# Reading a two-helix binder against a metallopeptidase-like domain, mutant by mutant

Our target is the YgjP-like metallopeptidase domain-containing protein from the Parcubacteria group.

Target sequence: MWFVRGKKKVARRQSRRAPARDAHYAEYKEHAREIITARVAYWNQTYQFSYGRIAIKNQRRCWGSCSEKQNLNFNYKIIFLPEALMDYVVVHELCHLAELNHSKHFWAEVAKSFPEYKEHARHLERITHVPARGFPSSVVATQEILA

Starting binder: MSEEEKEKEELKKLLEGMLENMQKNLQFLEEYAEKNPGSEKHKKAMKALKKEFKKYSKIYDQLQKSLQ

Computed backbone of the complex, before any changes:
């Protein structure tokens, strides 16, 4: 579930945070905001949508979301993705400003920028499932950041 | 090609893209700094991203050697 509409998440108790994960997020949050804000402005030249705030998140299983109040939420980790995938997440959330559900209309808007959006969506799904087994220890650390 | 080798090749391509994007993001921060001289914020951001790039470059090199 890597893209979330602005609907409420299941109300659950927050898990206890891992200090190292919180420290990495705190270090990069504002750097991510600057980079992502620039990419939103760049891609929005095509769409000319109005939006509220850009919020930088650290959600475990969500790359981005758009609220019914037109706020754009992005996981800070997208700045570490390959550019095409980072920009795909940006465009995906921008297009929710036109259509909150994943209708034919929504995908038509996405396709203006990313005609091969299905390939990008599949790639993002695989990133969270790449097994660490059989790799050097430093490769395991990479997967912790992206997973 | 084995399943393990396929996974390593896929991870290698992912790392290549990540490293390329980190370089582009560093260039963006450098250009931002030229427009906003003296910002401690941009100096910290550039230092952090250079450190992250070095970290992933080491991982990439190790993975590439394991595929020889």
């Amino acid at each position: 579930m890597w893209f979330v509409r602005g609907k409420k998440k299941v109300a659950r108790r927050q898990s206890r945070r891992a200090p190292a994960r919180d420290a990495h997020y705190a270090e990069y949050k504002e750097h991510a905001r600057e980079i992502i804000t620039a990419r939103v402005a760049y891609w929005n030249q095509t769409y000319q949508f109005s939006y509220g705030r850009i919020a930088i998140k650290n959600q475990r299983r969500c790359w981005g979301s758009c609220s019914e109040k037109q706020n754009l939420n992005f996981n800070y980790k997208i700045i570490f993705l390959p550019e095409a995938l980072m920009d795909y997440v940006v465009v995906h959330e921008l297009c929710h400003l036109a259509e909150l559900n994943h209708s034919k209309h929504f995908w038509a808007e996405v396709a203006k920028s990313f005609p091969e959006y299905k390939e990008h969506a599949r790639h993002l799904e695989r990133i969270t499932h790449v097994p660490a087994r059989g790799f050097p220890s430093s490769v395991v650390a990479t997967q912790e950041i992206l997973a | 090609m084995s399943e393990e080798e396929k996974e390593k090749e896929e991870l290698k391509k992912l790392l290549e893209g990540m490293l390329e994007n980190m370089q582009k993001n560093l260039q963006f921060l450098e250009e931002y700094a030229e427009k906003n001289p003296g910002s401690e914020k941009h100096k910290k951001a550039m230092k952090a991203l250079k450190k992250e790039f070095k970290k992933y470059s080491k991982i990439y090199d190790q993975l590439q050697k394991s595929l020889q």

Every structure and every outcome here was computed by a model, and nothing was measured in the lab.

## The middle of helix 1 and the facing stretch of helix 2

We began with Phe28Leu in the binder's helix 1 and Ala48Val in its helix 2. The pair ranked far worse than the starting design, which stayed the running best. Phe28 had packed against the target's Glu34, Ile35 and Ala38, while Leu28 held no steady contact. Val48 still touched the target's Tyr28 but lost its backbone hydrogen bond there, and the pose shifted. Perhaps the smaller, non-aromatic leucine filled too little of the space, though the two mutations cannot be separated.

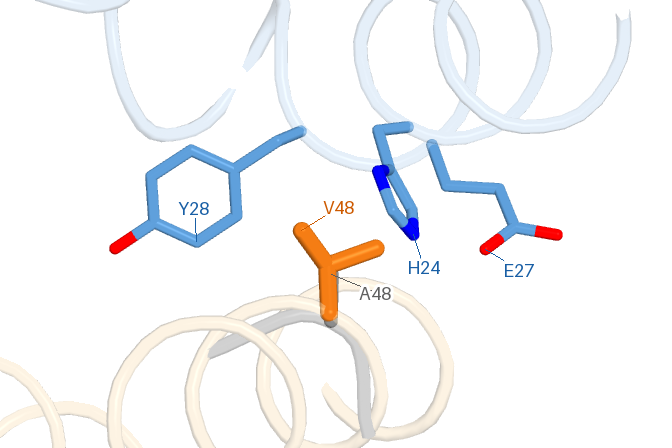
Close-up of Ala48Val, old side chain gray, new one orange, and the target's His24, Glu27 and Tyr28 blue, with the old binder laid onto the new pose. Each close-up shows one of several predicted models, with close polar atoms joined by dashes; the discussion ignores those that don't recur across predictions.

The next mutant put histidines at two helix 2 positions, Ala45His and Ala48His. It was computed to be strongly unfavorable, and the running best stood. Ala45 had packed on the target's His31, and Ala48 on Glu27 and Tyr28. The model offered no trustworthy pose for the mutant, so its new contacts can't be read. Histidine is much bulkier than alanine, so crowding is a plausible reason.

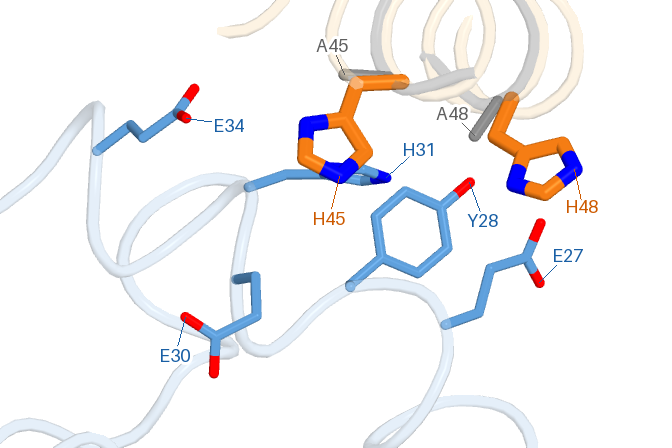
Close-up of Ala48His and Ala45His with the target's Glu27, Tyr28, Glu30, His31 and Glu34, the mutant laid onto the earlier design's pose.

Then came three mutations together: Asn25Leu in helix 1, with Ala45Gly and Gln62Lys in helix 2. Predicted affinity fell a long way, and nothing was carried forward. Asn25 had packed on the target's Ile35, and its side chain had hydrogen-bonded to the backbone of Ile79. Ala45 had touched His31, and Gln62 had hydrogen-bonded to Ser138. Again the predicted pose was too uncertain to interpret. Leucine's side chain cannot hydrogen-bond, which may have contributed, but so may either partner.

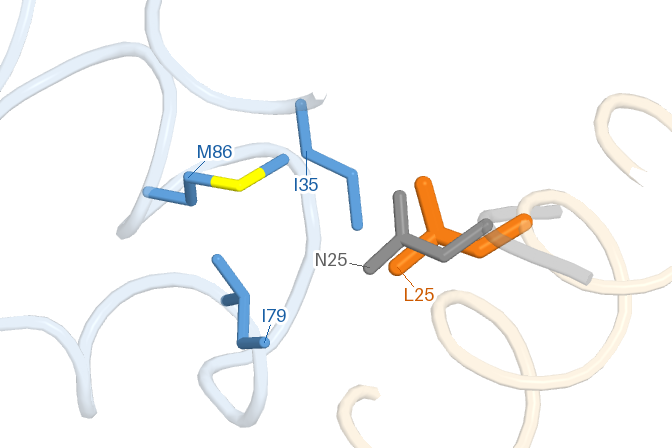
Close-up of Asn25Leu with the target's Ile35, Ile79 and Met86.

## Charges along helix 1 and the far half of helix 2

Glu10Ser and Lys24Ile changed two charged residues of helix 1, and Ile59Val trimmed one in helix 2. This mutant ranked worse than the running best, which was kept. Glu10 had formed a salt bridge with the target's Arg126, and Lys24 one with Glu83. Ser10 had no steady contact, and Ile24 only grazed Glu83. Val59 kept Val139 but lost Ser138. Losing two charge pairs probably hurt, although the shorter valine may share the blame.

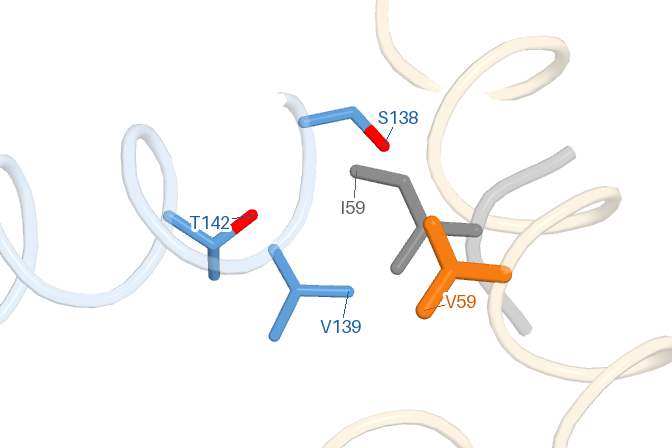
Close-up of Ile59Val with the target's Ser138, Val139 and Thr142.

Two conservative mutations in helix 1 followed, Glu7Asp and Leu29Ile. They were predicted to be neutral, and the running best was left unchanged. Glu7 had made only slight contact with the target's Pro131 and Phe135, and Asp7 made none that lasted. Residue 29 brushed Glu34 both before and after. With so little contact at stake, a flat result seems reasonable.

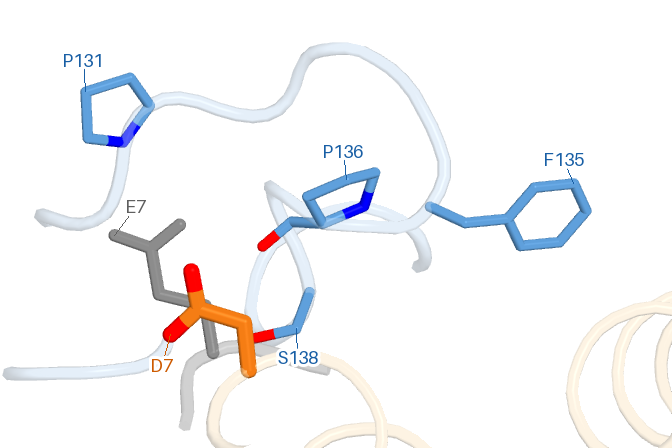
Close-up of Glu7Asp with the target's Pro131, Phe135, Pro136 and Ser138.

Still in helix 1, the next mutant combined Gly17Gln with Lys24Ser. It was expected to hurt binding badly, so the running best remained. Gln17 did gain packing on the target's Pro82, where Gly17 had made only faint contact. Ser24, being uncharged, gave up the salt bridge with Glu83. The pose shifted too, costing Met18 its contact with Leu146 and Tyr56 its contact with Thr142. The contacts don't tell us which mutation drove the shift.

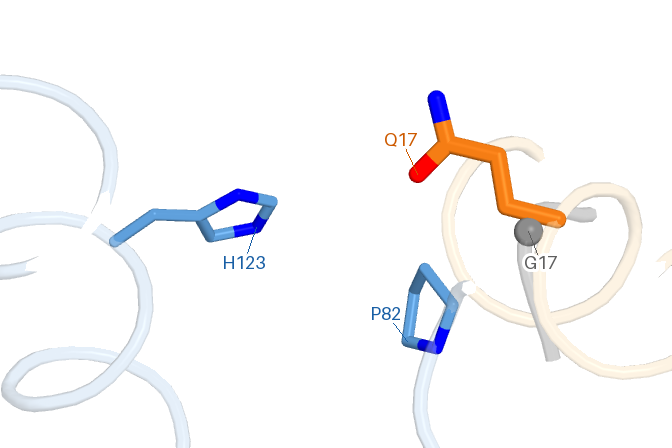
Close-up of Gly17Gln with the target's Pro82 and His123.

Lys8Glu, near the start of helix 1, was joined by Ala45Ser and Lys55Arg in helix 2. The trio ranked worse, and the running best held its place. Lys8 had packed on the target's Phe135, whereas Glu8 found no steady partner. Ser45 still packed on His31, and residue 55 had made little contact to begin with. The pose moved, and Glu52 lost its hydrogen bond to His24. A likely contributor is the acidic side chain's poor fit beside an aromatic ring.

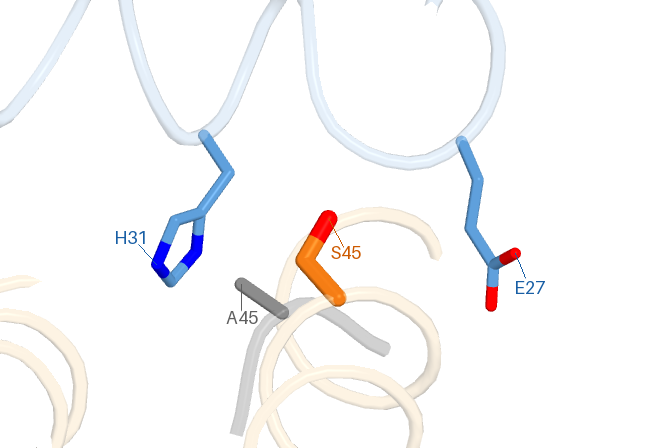
Close-up of Ala45Ser with the target's Glu27 and His31.

## Helix 2 beside the target's Tyr28, His31 and Glu34

Here two helix 2 residues changed, His42Lys and Leu49Tyr. The mutant ranked better, and both mutations were carried forward into a new running best. His42 had made no steady contact; Lys42 packed on the target's His31, hydrogen-bonded to it through its backbone, and formed a salt bridge with Glu34. Leu49 had barely reached Tyr28 and Phe80, while Tyr49 packed on both and on Ile79. Glu10 lost its salt bridge with Arg126 along the way. The likely gain is a matched charge plus a larger aromatic surface, but the pair was never split.

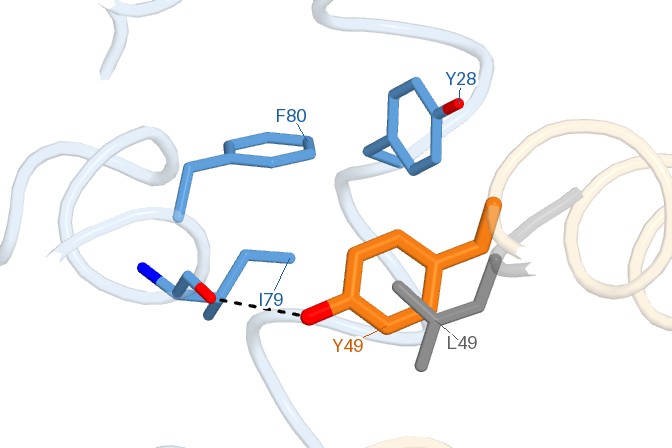
Close-up of Leu49Tyr with the target's Tyr28, Ile79 and Phe80.

On that new background, Phe28Glu was paired with Ala48Ser. Predicted affinity fell sharply, and the running best stayed put. Ser48 kept the old contacts with the target's Glu27 and Tyr28 and even added a hydrogen bond to Glu27. Glu28, by contrast, lost everything Phe28 had held on Glu34, Ile35 and Ala38. A negative charge facing the target's own Glu34 is a sensible suspect.

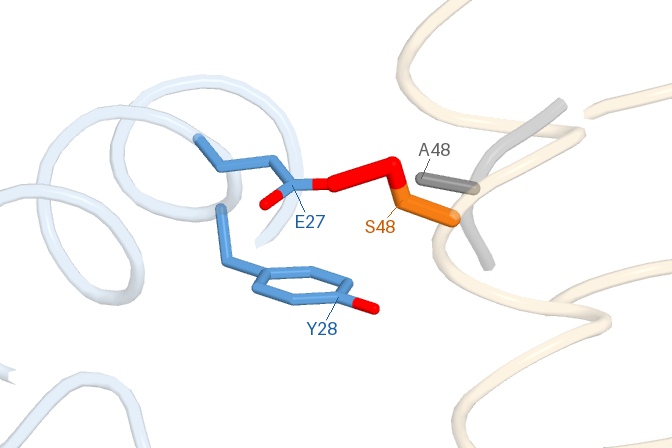
Close-up of Ala48Ser with the target's Glu27 and Tyr28.

Phe28Asn, Leu29Met and Lys41Leu were tried together, the first two in helix 1 and the third in helix 2. The combination was predicted to be highly deleterious, and was dropped. Asn28 made no steady contact, and Met29 kept the target's His31 but let go of Glu34 and Ile35. Residue 41 touched nothing in either version. Asparagine is small and polar, so it probably could not replace phenylalanine's packing.

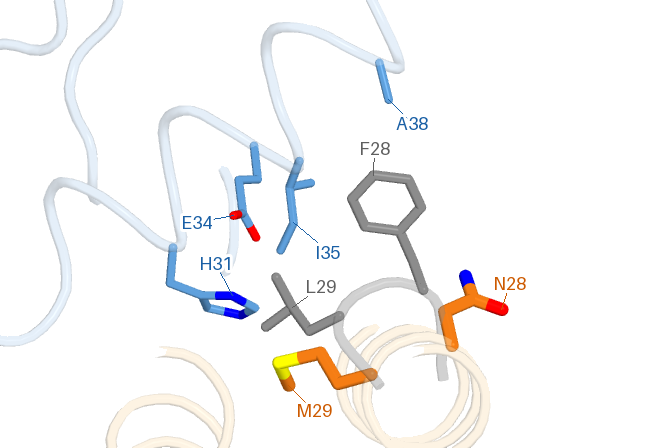
Close-up of Leu29Met and Phe28Asn with the target's His31, Glu34, Ile35 and Ala38.

Another helix 1 pair was Leu11Asp with Phe28Trp. It ranked far worse, leaving the running best as it was. Asp11 exchanged packing on the target's Phe135 for a salt bridge with Arg126. Trp28 retained only Glu34, losing Ile35 and Ala38, and the pose shifted. Tryptophan is aromatic but larger, so it may simply have been too big for the site.

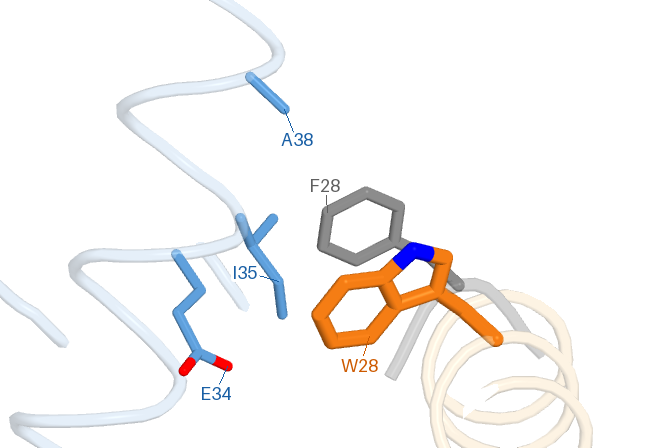
Close-up of Phe28Trp with the target's Glu34, Ile35 and Ala38.

Three helix 2 mutations came next: Lys42Asn, Met46Arg and Tyr56His. Together they were computed to be unfavorable, and the running best was retained. Asn42 replaced the salt bridge to the target's Glu34 with an uncharged hydrogen bond. Arg46 kept the backbone hydrogen bond to His31. His56 lost Tyr56's packing on Pro136 and its hydrogen bond to Ser138. Losing a charge pair and a tyrosine's contacts would fit the decline.

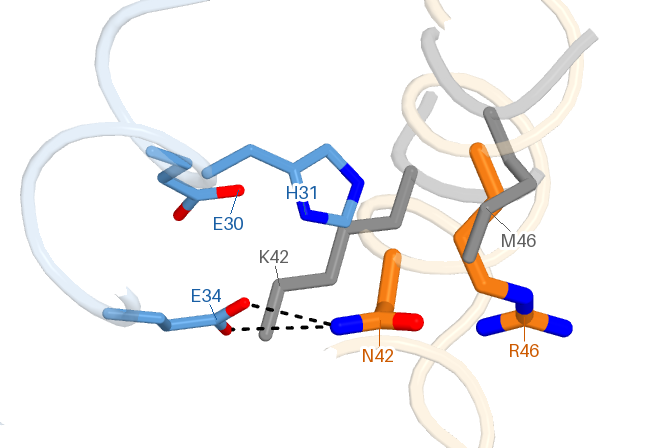
Close-up of Lys42Asn and Met46Arg with the target's Glu30, His31 and Glu34.

## The start of helix 1, the target's C-terminal segment and neighbors

Lys8Leu and Leu11Thr altered the first turns of helix 1, while Glu52Asp shortened an acid in helix 2. This mutant ranked better, and all three mutations joined the running best. Leu8 packed on the target's Pro136, where Lys8 had made no steady contact. Thr11 traded Phe135 for Val139 and Thr142. Asp52 kept its hydrogen bonds to His24 and Tyr28 but no longer packed on Phe80. A nonpolar leucine beside proline is a likely help, though no single mutation can claim the gain.

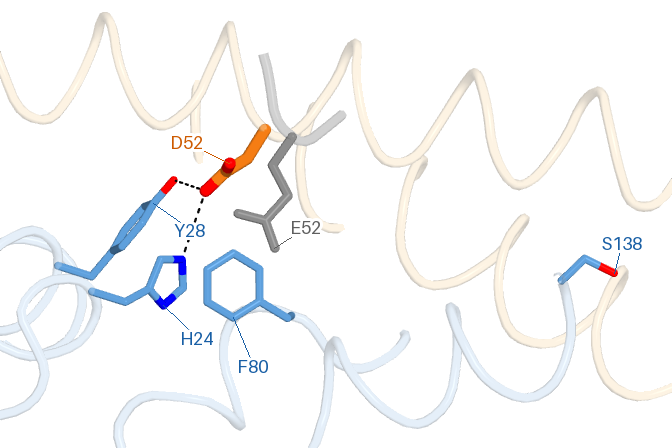
Close-up of Glu52Asp with the target's His24, Tyr28, Phe80 and Ser138.

Asn21Phe in helix 1 was then combined with Lys42Ala in helix 2. The result was expected to be much weaker, and the running best did not change. Asn21's side chain had hydrogen-bonded to the backbone of the target's Leu81 and packed on Pro82 and Glu83; Lys42 had its salt bridge with Glu34. No reliable pose emerged. Neither new side chain can make those polar interactions, which may explain much of the loss.

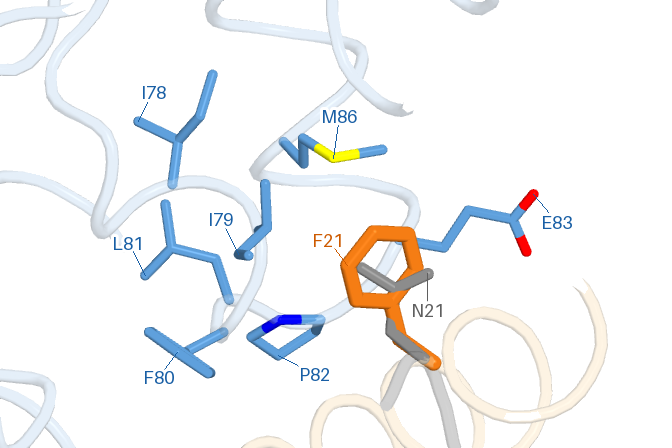
Close-up of Asn21Phe with the target's Ile78, Ile79, Phe80, Leu81, Pro82, Glu83 and Met86.

Both tyrosines of helix 2 were changed in the next mutant, Tyr49Phe and Tyr56Asp. It ranked far worse and was set aside. Phe49 kept every contact Tyr49 had made with the target's Tyr28 and Phe80. Asp56 lost packing on Phe80 and Ile145, and the pose shifted. Suspicion falls on the small, charged aspartate in a nonpolar spot, but Tyr49Phe was not tested alone.

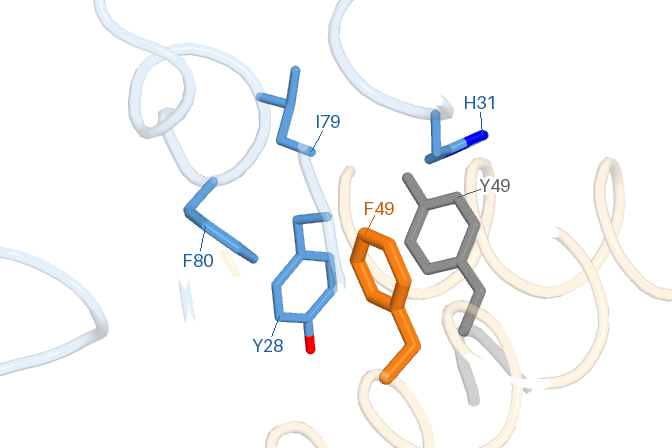
Close-up of Tyr49Phe with the target's Tyr28, His31, Ile79 and Phe80.

Lys55Phe, Ile59Leu and Gln62Lys all fell in the later part of helix 2. Predicted affinity dropped, and the running best was kept. Phe55 and Leu59 both packed on the target's Gln143, with Leu59 leaving Ser138 and Ala141. Elsewhere Glu4 lost Pro136, and Glu7 lost Phe135 and Val139. New contacts were gained as well, so the contacts alone don't settle why the balance was negative.

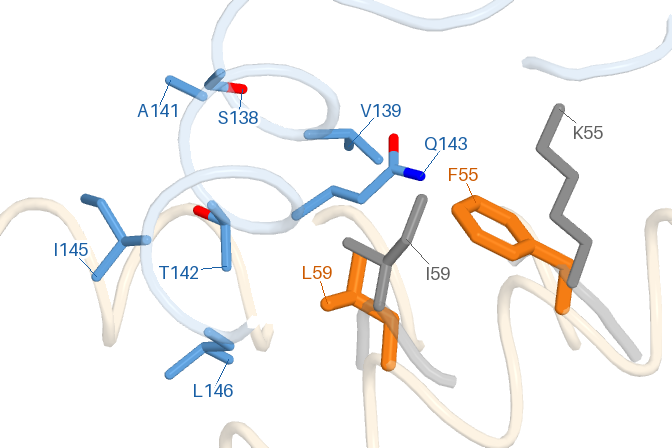
Close-up of Ile59Leu and Lys55Phe with the target's Ser138, Val139, Ala141, Thr142, Gln143, Ile145 and Leu146.

Back in helix 1, Leu29Ile met Tyr32His. The pair was predicted to be neutral, and was not carried forward. Ile29 packed on the target's His31 and Ile35 just as Leu29 had, and His32 stayed on Glu34 as Tyr32 had. Similar size at one position and a retained aromatic ring at the other probably account for this.

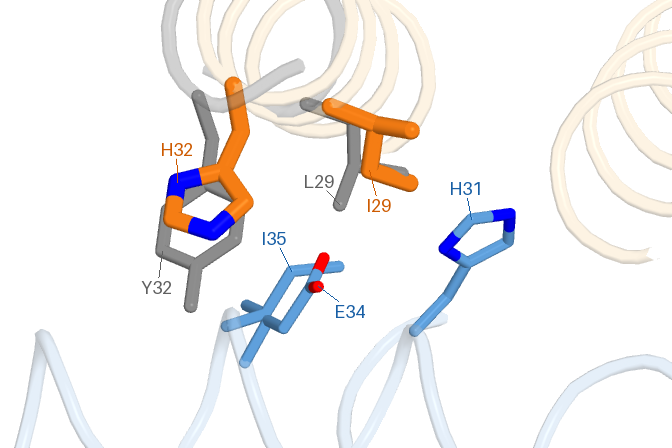
Close-up of Leu29Ile and Tyr32His with the target's His31, Glu34 and Ile35.

Met46Leu, Ala48Ser and Ile59Leu were spread along helix 2. They ranked about level with the running best, which stayed in place. Leu46 gained a backbone hydrogen bond to the target's His31, and Ser48 a hydrogen bond to Glu27. Leu59 held Ser138 and Ala141 and added Thr142. These extra contacts brought no predicted gain, and nothing in the modelled interface says why.

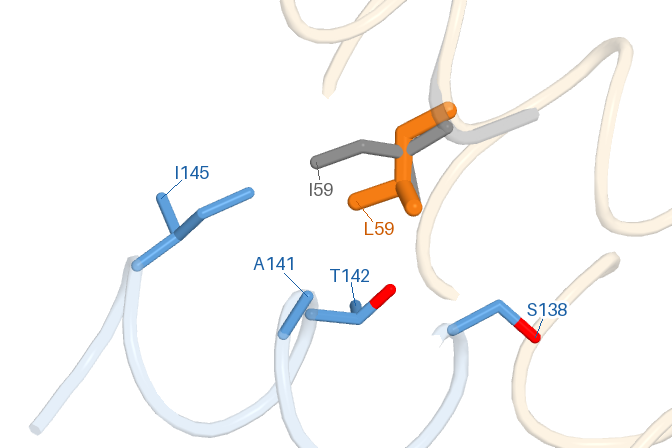
Close-up of Ile59Leu with the target's Ser138, Ala141, Thr142 and Ile145.

## The whole interface, and what this target wants

The best design overall carried Lys8Leu, Leu11Thr, His42Lys, Leu49Tyr and Glu52Asp, and it was computed to rank far better than the start.

Final design: MSEEEKELEETKKLLEGMLENMQKNLQFLEEYAEKNPGSEKKKKAMKAYKKDFKKYSKIYDQLQKSLQ

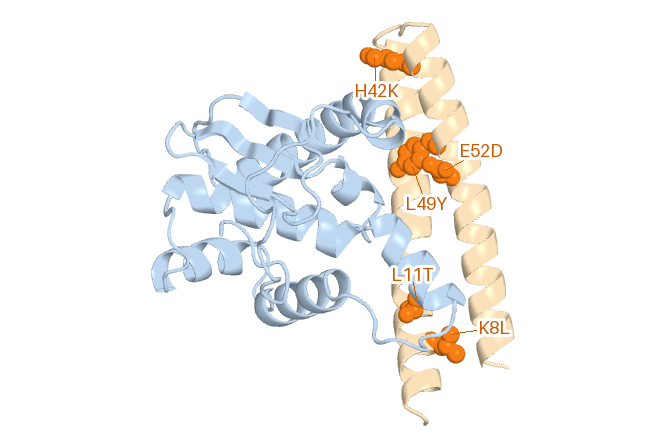
The whole final complex, target pale blue and binder pale orange, with the side chains that differ from the start as orange spheres.

The predictions favored a phenylalanine at 28, against the target's Glu34, Ile35 and Ala38. Leucine, glutamate, asparagine and tryptophan all accompanied large losses, though always with a partner mutation. Nearby, 29 tolerated isoleucine and 32 tolerated histidine.

On helix 2, they favored lysine at 42, facing Glu34, and a large aromatic at 49, near Tyr28 and Phe80. Position 48 wanted something small: serine was tolerated in one mutant, while histidine and valine appeared only in poor ones. Tyrosine looked best at 56, since histidine and aspartate both came with losses. At 59, leucine was acceptable in one setting.

At the start of helix 1, a nonpolar residue at 8 and threonine at 11 were favored as part of a set. Acids at either position came with losses. Asparagines at 21 and 25, which reach the target's backbone, and lysine at 24, opposite Glu83, also look worth keeping, on thinner evidence.

What to avoid, then, is bulk where alanine sits, acid beside Glu34 or the nonpolar patches, and the loss of a matched charge. Leu14 and Met18 make broad predicted contacts too, but they were never mutated, so their importance remains a guess.